Substitutions at a nanobody interface with an MGMT family protein

The starting design is a 119-residue nanobody (VHH) that sits against the helices and neighbouring loops of an MGMT family protein from Acetobacteraceae, mainly through CDR2 and CDR3.

Target sequence: MPTKRKLAPTAPAQADEAIAAICAVVRGIPKGWVATYGQVAAMAGLPRRARLVGHVLQHLDPAIKIPWHRVVNAKGEVSYTQSRNGGDALQQRLLEKEGIEFDDNNRFNLERFRWHG

Starting design: QVQLAETGGGLVQPGGARTLSCAASESPFDLFIIGWYRQAPGKPRELVAEIIYDIPYDYGDSLKGRFTISRDNAANTVNLQMNNLAPEDTALYYCNARKFGFRGTEQYWGQGTQVTVSS

Co-folded model of the target and the binder:
Amino acid sequence: MPTKRKLAPTAPAQADEAIAAICAVVRGIPKGWVATYGQVAAMAGLPRRARLVGHVLQHLDPAIKIPWHRVVNAKGEVSYTQSRNGGDALQQRLLEKEGIEFDDNNRFNLERFRWHG
Amino acid sequence: QVQLAETGGGLVQPGGARTLSCAASESPFDLFIIGWYRQAPGKPRELVAEIIYDIPYDYGDSLKGRFTISRDNAANTVNLQMNNLAPEDTALYYCNARKFGFRGTEQYWGQGTQVTVSS
Repeated sequence: MPTKRKLAPTAPAQADEAIAAICAVVRGIPKGWVATYGQVAAMAGLPRRARLVGHVLQHLDPAIKIPWHRVVNAKGEVSYTQSRNGGDALQQRLLEKEGIEFDDNNRFNLERFRWHG
Repeated sequence: QVQLAETGGGLVQPGGARTLSCAASESPFDLFIIGWYRQAPGKPRELVAEIIYDIPYDYGDSLKGRFTISRDNAANTVNLQMNNLAPEDTALYYCNARKFGFRGTEQYWGQGTQVTVSS
């Protein structure tokens, strides 16, 4: 009988490895698709650490080029109350350029555009 | 350039508590990762706790529940609260700061502060 394997990602042992794992997941989000903060956290081996993902993306060295704009909240909206990350308007424009369709309330259909991994 | 200063060490009785503080002399803690390490005589340096900005990163299993790391924004320090201390916690405790960046990680160490738990 072949040995069964667990498929769940393991938690990174140290903080810099956690940041690298988050960045790697975000780099994998294809153009035209989005992921939630919680989805990124789970894929990085950090289930329930969506707040950490948000802080990492907000404070990451700008020279590290990743598609942070493809990470959205679980309601399918960019946040126009967000404090620092280039503002809600920039994120929305970048997503619109990639084909995300926002309605008159600045929301989009998350189930249509959510990356499944 | 960041210079780190640890304070709060000293002699403590078993079962006692201590708070260690780490301050940056010139820059605010805009560094990405702050950690506390310790080294007991004859042992390798070991990680005690890390914090990413104001969020503790606690996926290690050492020192469960006795040691808590936190950021004090008003004082611009990162603190290590140590409770229920035992002689095996006797060590030189170091603050470490690392900035995760495009060109690699910049790393800084403090000089350390001695904690001695007498039996």

Numbering is sequential along each chain, not by an antibody scheme. Binder I33, I52, Y57 and F100 cover a largely nonpolar surface that includes target A15, I19, L52 and L60. Binder E50 hydrogen-bonds to the backbone of target A15, and binder R98 forms a salt bridge with target D16. All structures are computed, and each effect comes from comparing predicted interfaces, not from measurement.

1. Y57->W, F100->I and F102->R are made in the starting design. Binder Y57 hydrogen-bonds to the target P12 backbone and touches Q14, A15, A18, L46 and L52; F100 covers target I19, A20, L60 and I64; F102 meets target D61 and A63. Predicted binding is reduced. The pose shifts, W57 and R102 lack their predecessors' hydrogen bonds, and I100 only grazes the target. Any of these losses could contribute.

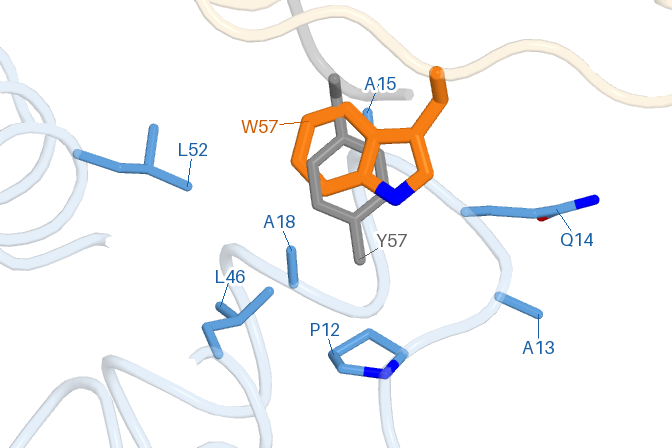
Y57->W near target P12 to A15, A18, L46 and L52, with the old side chain gray, the new one orange and target residues blue. Dashes in these pictures mark polar contacts in a single prediction; some don't hold up in repeat predictions, and the text doesn't count them.

2. Y53->N replaces a CDR2 ring that rests on target H59. The substitution is predicted to weaken the interaction greatly. No reliable pose emerges, suggesting that the ring matters in the starting arrangement of CDR2.

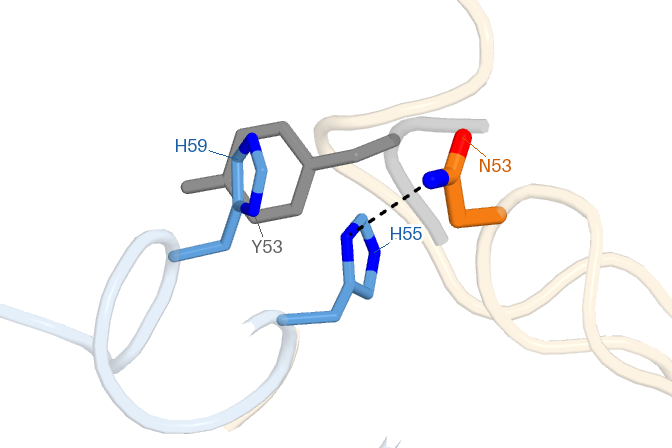
Y53->N beside target H55 and H59.

3. Y57->L, Y59->D and F100->Y alter three aromatics, which lie against target A15, L46 and I19 respectively, among other residues. The mutant is expected to bind less avidly than the running best. In a shifted pose, D59 gains a salt bridge to target R49, but L57 keeps only target A15 and L52, and Y100 moves to target H55, V56 and H59. The new polar contacts apparently do not repay the lost packing.

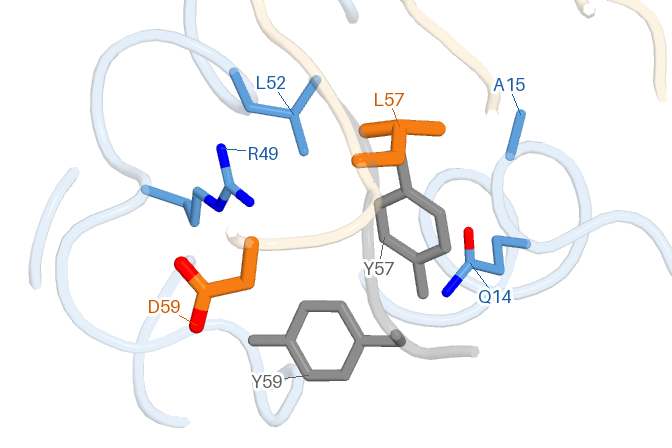
Y57->L and Y59->D near target Q14, A15, R49 and L52, with the old binder laid onto the new pose.

4. D54->Q removes a charge from a CDR2 residue that only brushes target R51 and H55. The mutant is modelled as a far worse binder than the running best. It has no dependable pose, and the sparse contacts of D54 do not explain why.

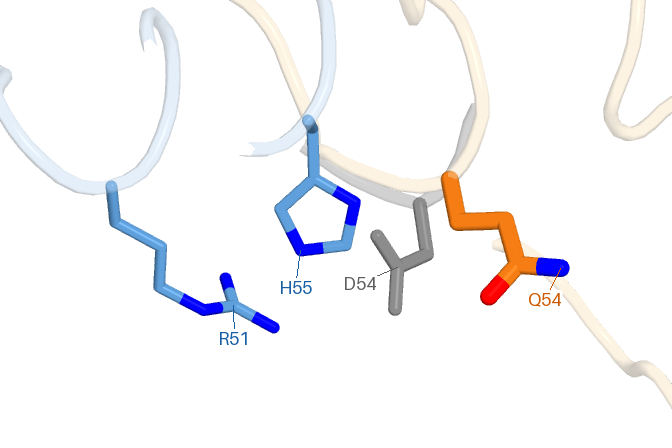
D54->Q near target R51 and H55, with the mutant laid onto the earlier pose.

5. Y53->R puts a flexible, positive side chain in place of the ring on target H59. The prediction is a large regression from the running best, which remains the starting design. The binder cannot be placed with confidence. An added positive charge may be unwelcome near target R49 and R51.

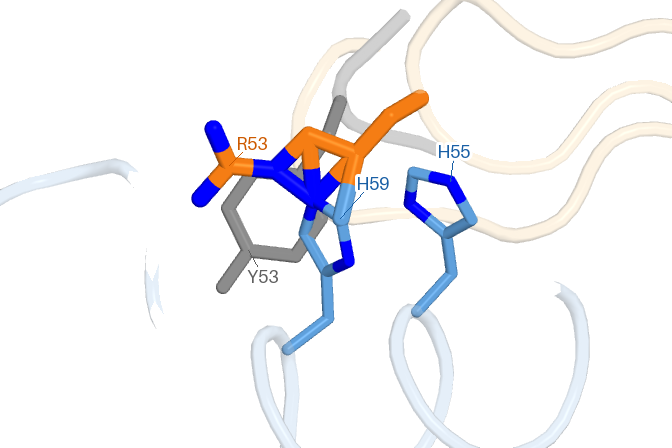
Y53->R beside target H55 and H59.

6. Y57->F, F100->Y and F102->S change the tyrosine bonded to target P12, the ring covering target I19 and L60, and the ring beside target A63. Predicted binding is essentially unchanged, and the substitutions are not kept. The pose shifts: F57 lies along target A13 to A15, Y100 meets target L60 and D61, and S102 hardly reaches the target. New contacts from binder Y53 and I55 to target R49, R51 and L52 may offset the losses.

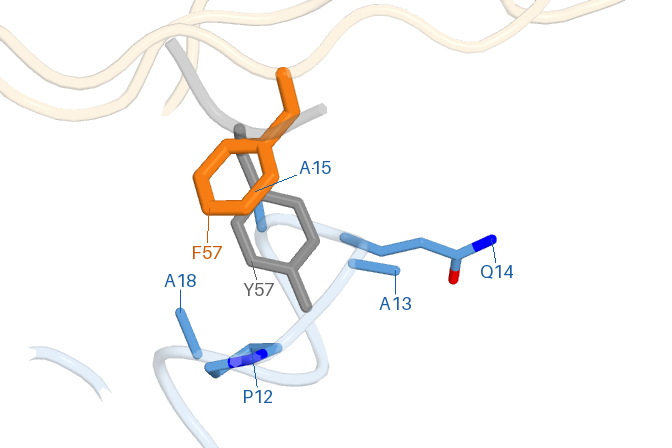
Y57->F near target P12 to A15 and A18, with the old binder laid onto the new pose.

7. I52->L, Y53->F and I55->V are conservative CDR2 changes. Binder I52 touches target A15, I19 and L52, Y53 touches target H59, and I55 touches target R51, L52 and H55. Together they are predicted to strengthen the interaction, and the mutant becomes the running best. Binder L52 keeps the same partners, while F53 moves to target R51, L52 and H55, and V55 meets target R49 and L52. The shifted pose also recruits CDR1: the D30 backbone hydrogen-bonds to target H55, and L31 rests on target H59. This reseating may explain the gain, though no single substitution can be credited.

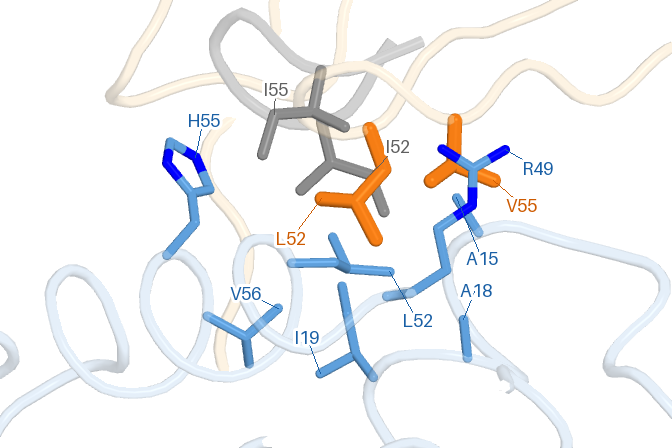
I52->L and I55->V among target A15, I19, R49, L52 and H55.

8. F53->N, Y57->F and F102->H replace rings that respectively touch target R51, L52 and H55, line target A13 to A15, and skim target I64. The mutant is expected to bind more avidly than the running best, and all three are carried forward. N53 keeps target H55, F57 adds target A18, and H102 meets target D61, a plausible partner for a polar ring. Asparagine at 53, very costly in mutant 2, is accommodated here, perhaps because binder L31 now covers target H59.

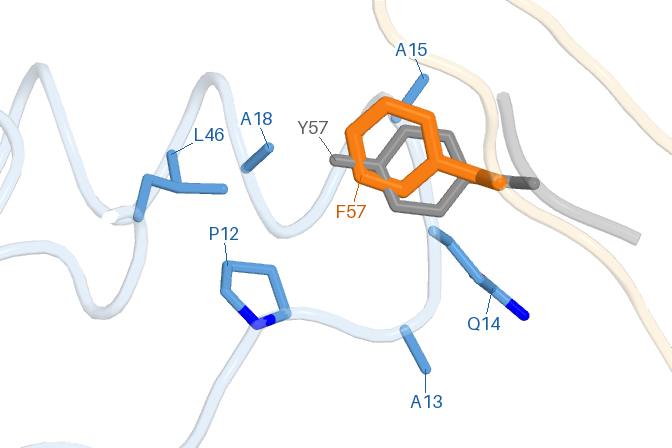
Y57->F beside target P12 to A15, A18 and L46.

9. L31->T, V55->H and Y59->F affect the contacts with target H59, with target R49 and L52, and with target Q14, respectively. The mutant is computed to be a far worse binder than the running best. Without a trustworthy pose the cause is unclear, although two aliphatic contact residues become more polar.

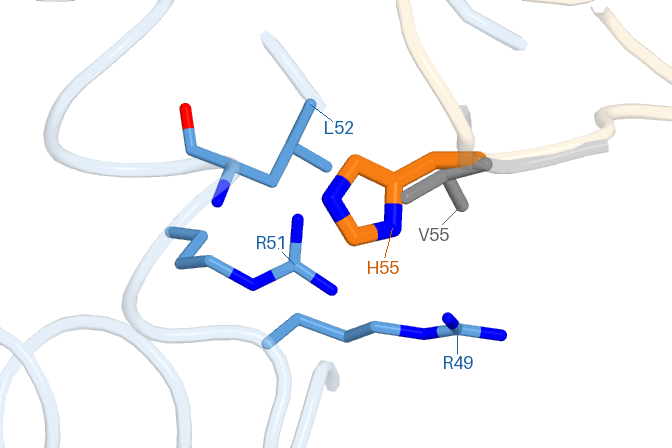
V55->H near target R49, R51 and L52, with the mutant laid onto the earlier pose.

10. L52->H changes the binder leucine lying against target I19 and L52. The predicted result is a large step back from the running best. H52 instead hydrogen-bonds to target H55 and touches H59, and in the shifted pose binder L31, I33 and N53 lose target H59, I19 and H55 respectively. The nonpolar patch probably suits an aliphatic side chain better than a polar ring.

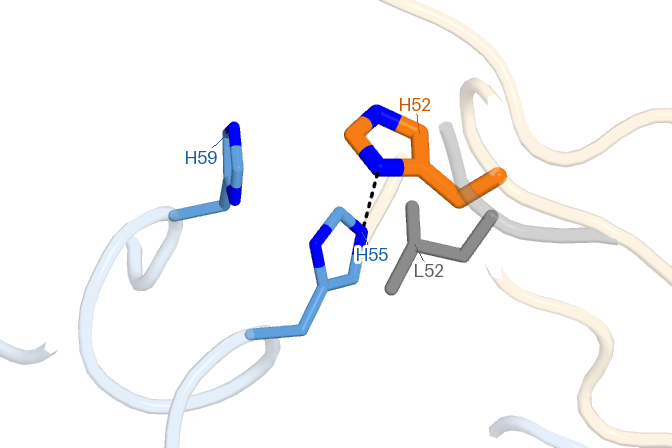
L52->H near target H55 and H59, with the old binder laid onto the new pose.

11. D30->S, I33->L and F57->W are combined. Binder D30 engages target H55, I33 sits on target A15 and I19, and F57 lines target A13 to A15 and A18. Predicted binding is sharply reduced. No credible pose results, so contacts cannot show which substitution is responsible.

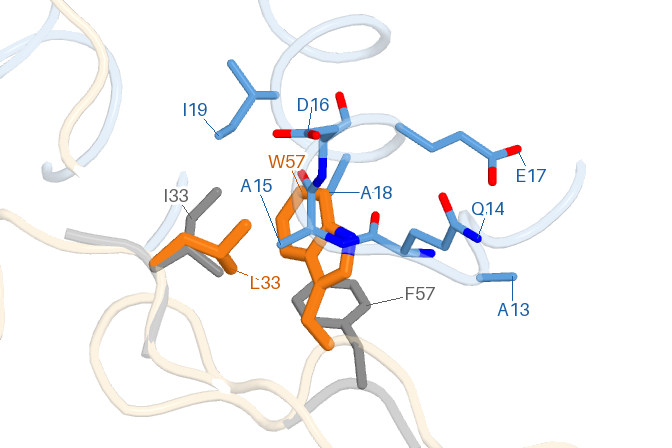
F57->W and I33->L near target A13 to I19, with the mutant laid onto the earlier pose.

12. I33->L, V55->I and R98->L alter the residue on target A15 and I19, the valine on target R49 and L52, and the salt-bridge partner of target D16. The mutant is expected to bind far less avidly than the running best. Its placement is uncertain. Leucine cannot form the salt bridge, and I33->L is shared with mutant 11, so both are suspects, but neither is isolated.

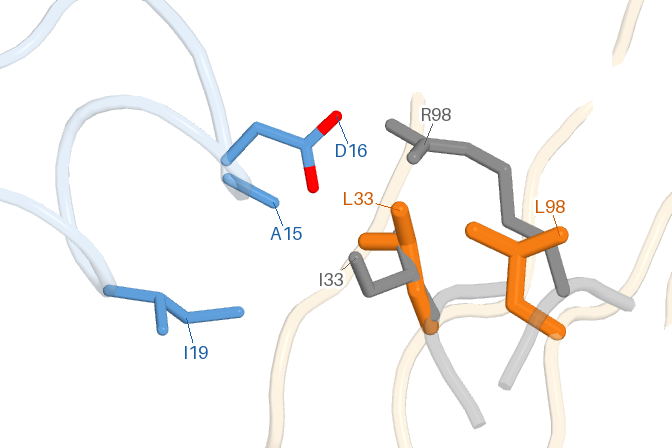
I33->L and R98->L near target A15, D16 and I19, with the mutant laid onto the earlier pose.

13. I33->F alone enlarges the CDR1 side chain on target A15 and I19. The mutant is modelled as a far worse binder than the running best. No reliable pose is found. This site probably fits the compact, beta-branched isoleucine closely, which would also agree with both I33->L mutants.

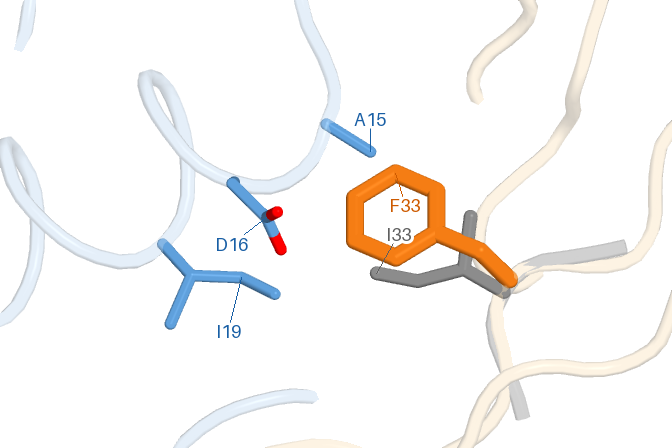
I33->F near target A15, D16 and I19, with the mutant laid onto the earlier pose.

14. L52->R, F57->L and R103->Y change the leucine on target I19 and L52, the ring along target A13 to A15, and a CDR3 residue with no consistent contact. The prediction is a large regression from the running best. The binder finds no convincing position. A charge facing the nonpolar patch is a plausible cause, in line with L52->H, though the other substitutions may contribute.

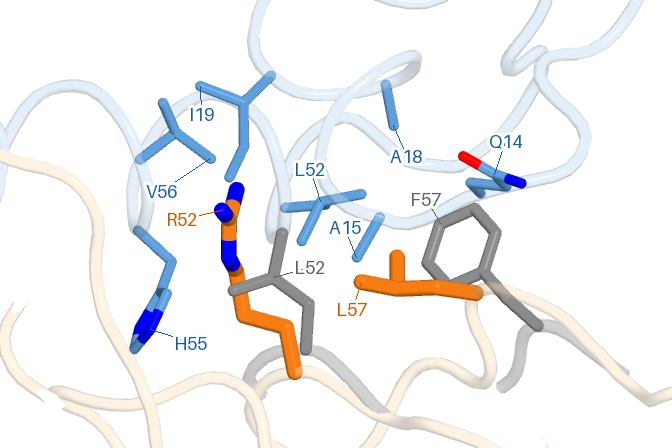
L52->R and F57->L near target Q14, A15, A18, I19 and L52, with the mutant laid onto the earlier pose.

15. D30->E, L31->W and G101->Y each add bulk. Binder D30 engages target H55, L31 touches target H59, and G101 shares a backbone-to-backbone hydrogen bond with target D61. The predicted result is a regression from the running best. E30 keeps the backbone bond to target H55 but not the packing, W31 stays on target H59, and Y101 touches target D61 without the hydrogen bond. Glycine may permit a backbone shape that tyrosine disfavors.

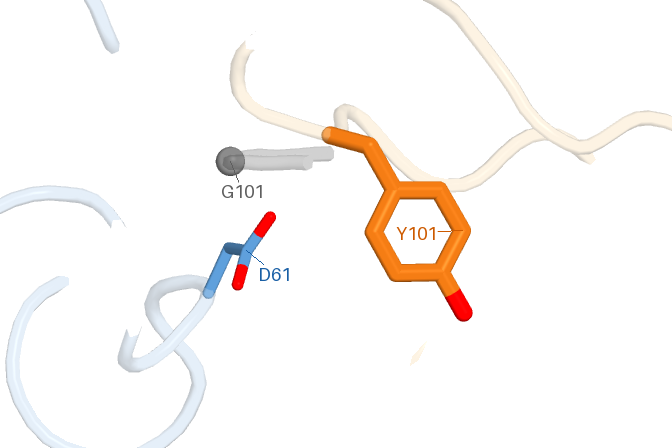
G101->Y beside target D61, with the old binder laid onto the new pose.

16. F57->W, made in the design from mutant 8, enlarges the ring along target A13 to A15 and A18. Predicted binding is improved, and the mutant becomes the running best. W57 retains that packing and adds a hydrogen bond to the target P12 backbone, probably through the indole NH that phenylalanine lacks. Tryptophan also appears in mutants 1 and 11, where the accompanying substitutions or a different background presumably mask its value.

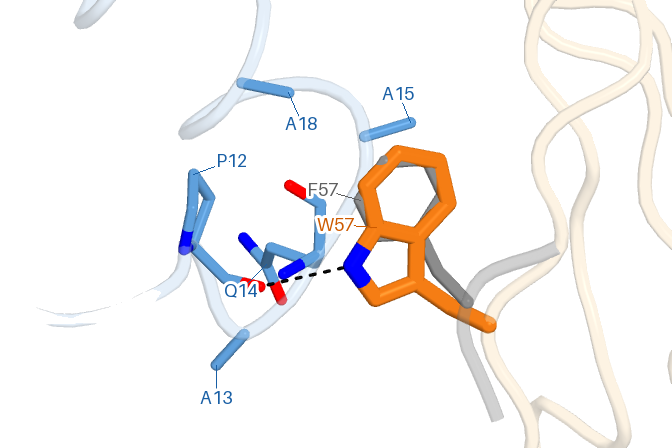
F57->W beside target P12 to A15 and A18.

17. L31->F replaces a leucine that now touches target I19, V56 and H59. The substitution is predicted to leave the interaction about as it is, and is not kept. F31 retains only target H59, binder F100 trades target L60 and I64 for H59, and binder D30 gains packing against target H55. The gains and losses appear to cancel.

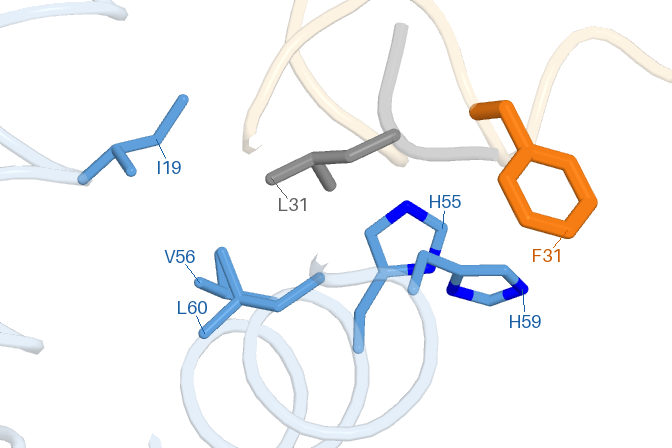
L31->F among target I19, H55, V56, H59 and L60.

The best design overall is mutant 16, which carries I52->L, Y53->N, I55->V, Y57->W and F102->H relative to the start. It is predicted to bind far better than the starting design, and its interface is modelled with confidence.

Final design: QVQLAETGGGLVQPGGARTLSCAASESPFDLFIIGWYRQAPGKPRELVAEILNDVPWDYGDSLKGRFTISRDNAANTVNLQMNNLAPEDTALYYCNARKFGHRGTEQYWGQGTQVTVSS

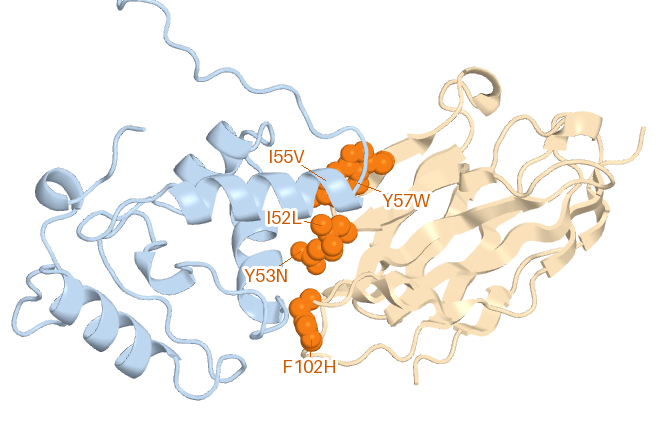
The final complex, with the target pale blue, the binder pale orange and side chains that differ from the start as orange spheres.

The predictions favor a closely fitted aliphatic core, with binder I33 and L52 over the patch formed by target A15, I19 and L52. Beside it, they favor a large aromatic hydrogen-bond donor at binder 57, where tryptophan lines target A13 to A15 and reaches the P12 backbone. Binder E50 and R98 keep their polar links to target A15 and D16, although neither is tested alone. In CDR3, F100 supplies a nonpolar ring for target I19, L60 and I64, and H102 a polar one that hydrogen-bonds to target D61. Binder 31 accepts leucine or phenylalanine, a small aliphatic residue serves at 55, and the choice at 53 depends on its surroundings.

The predictions disfavor a polar ring at binder 52, a bulky ring at 33 and, in the starting background, D54->Q, Y53->N or Y53->R. Less directly, the combined mutants argue against a charge at 52, leucine at 33, and the loss of R98 or G101.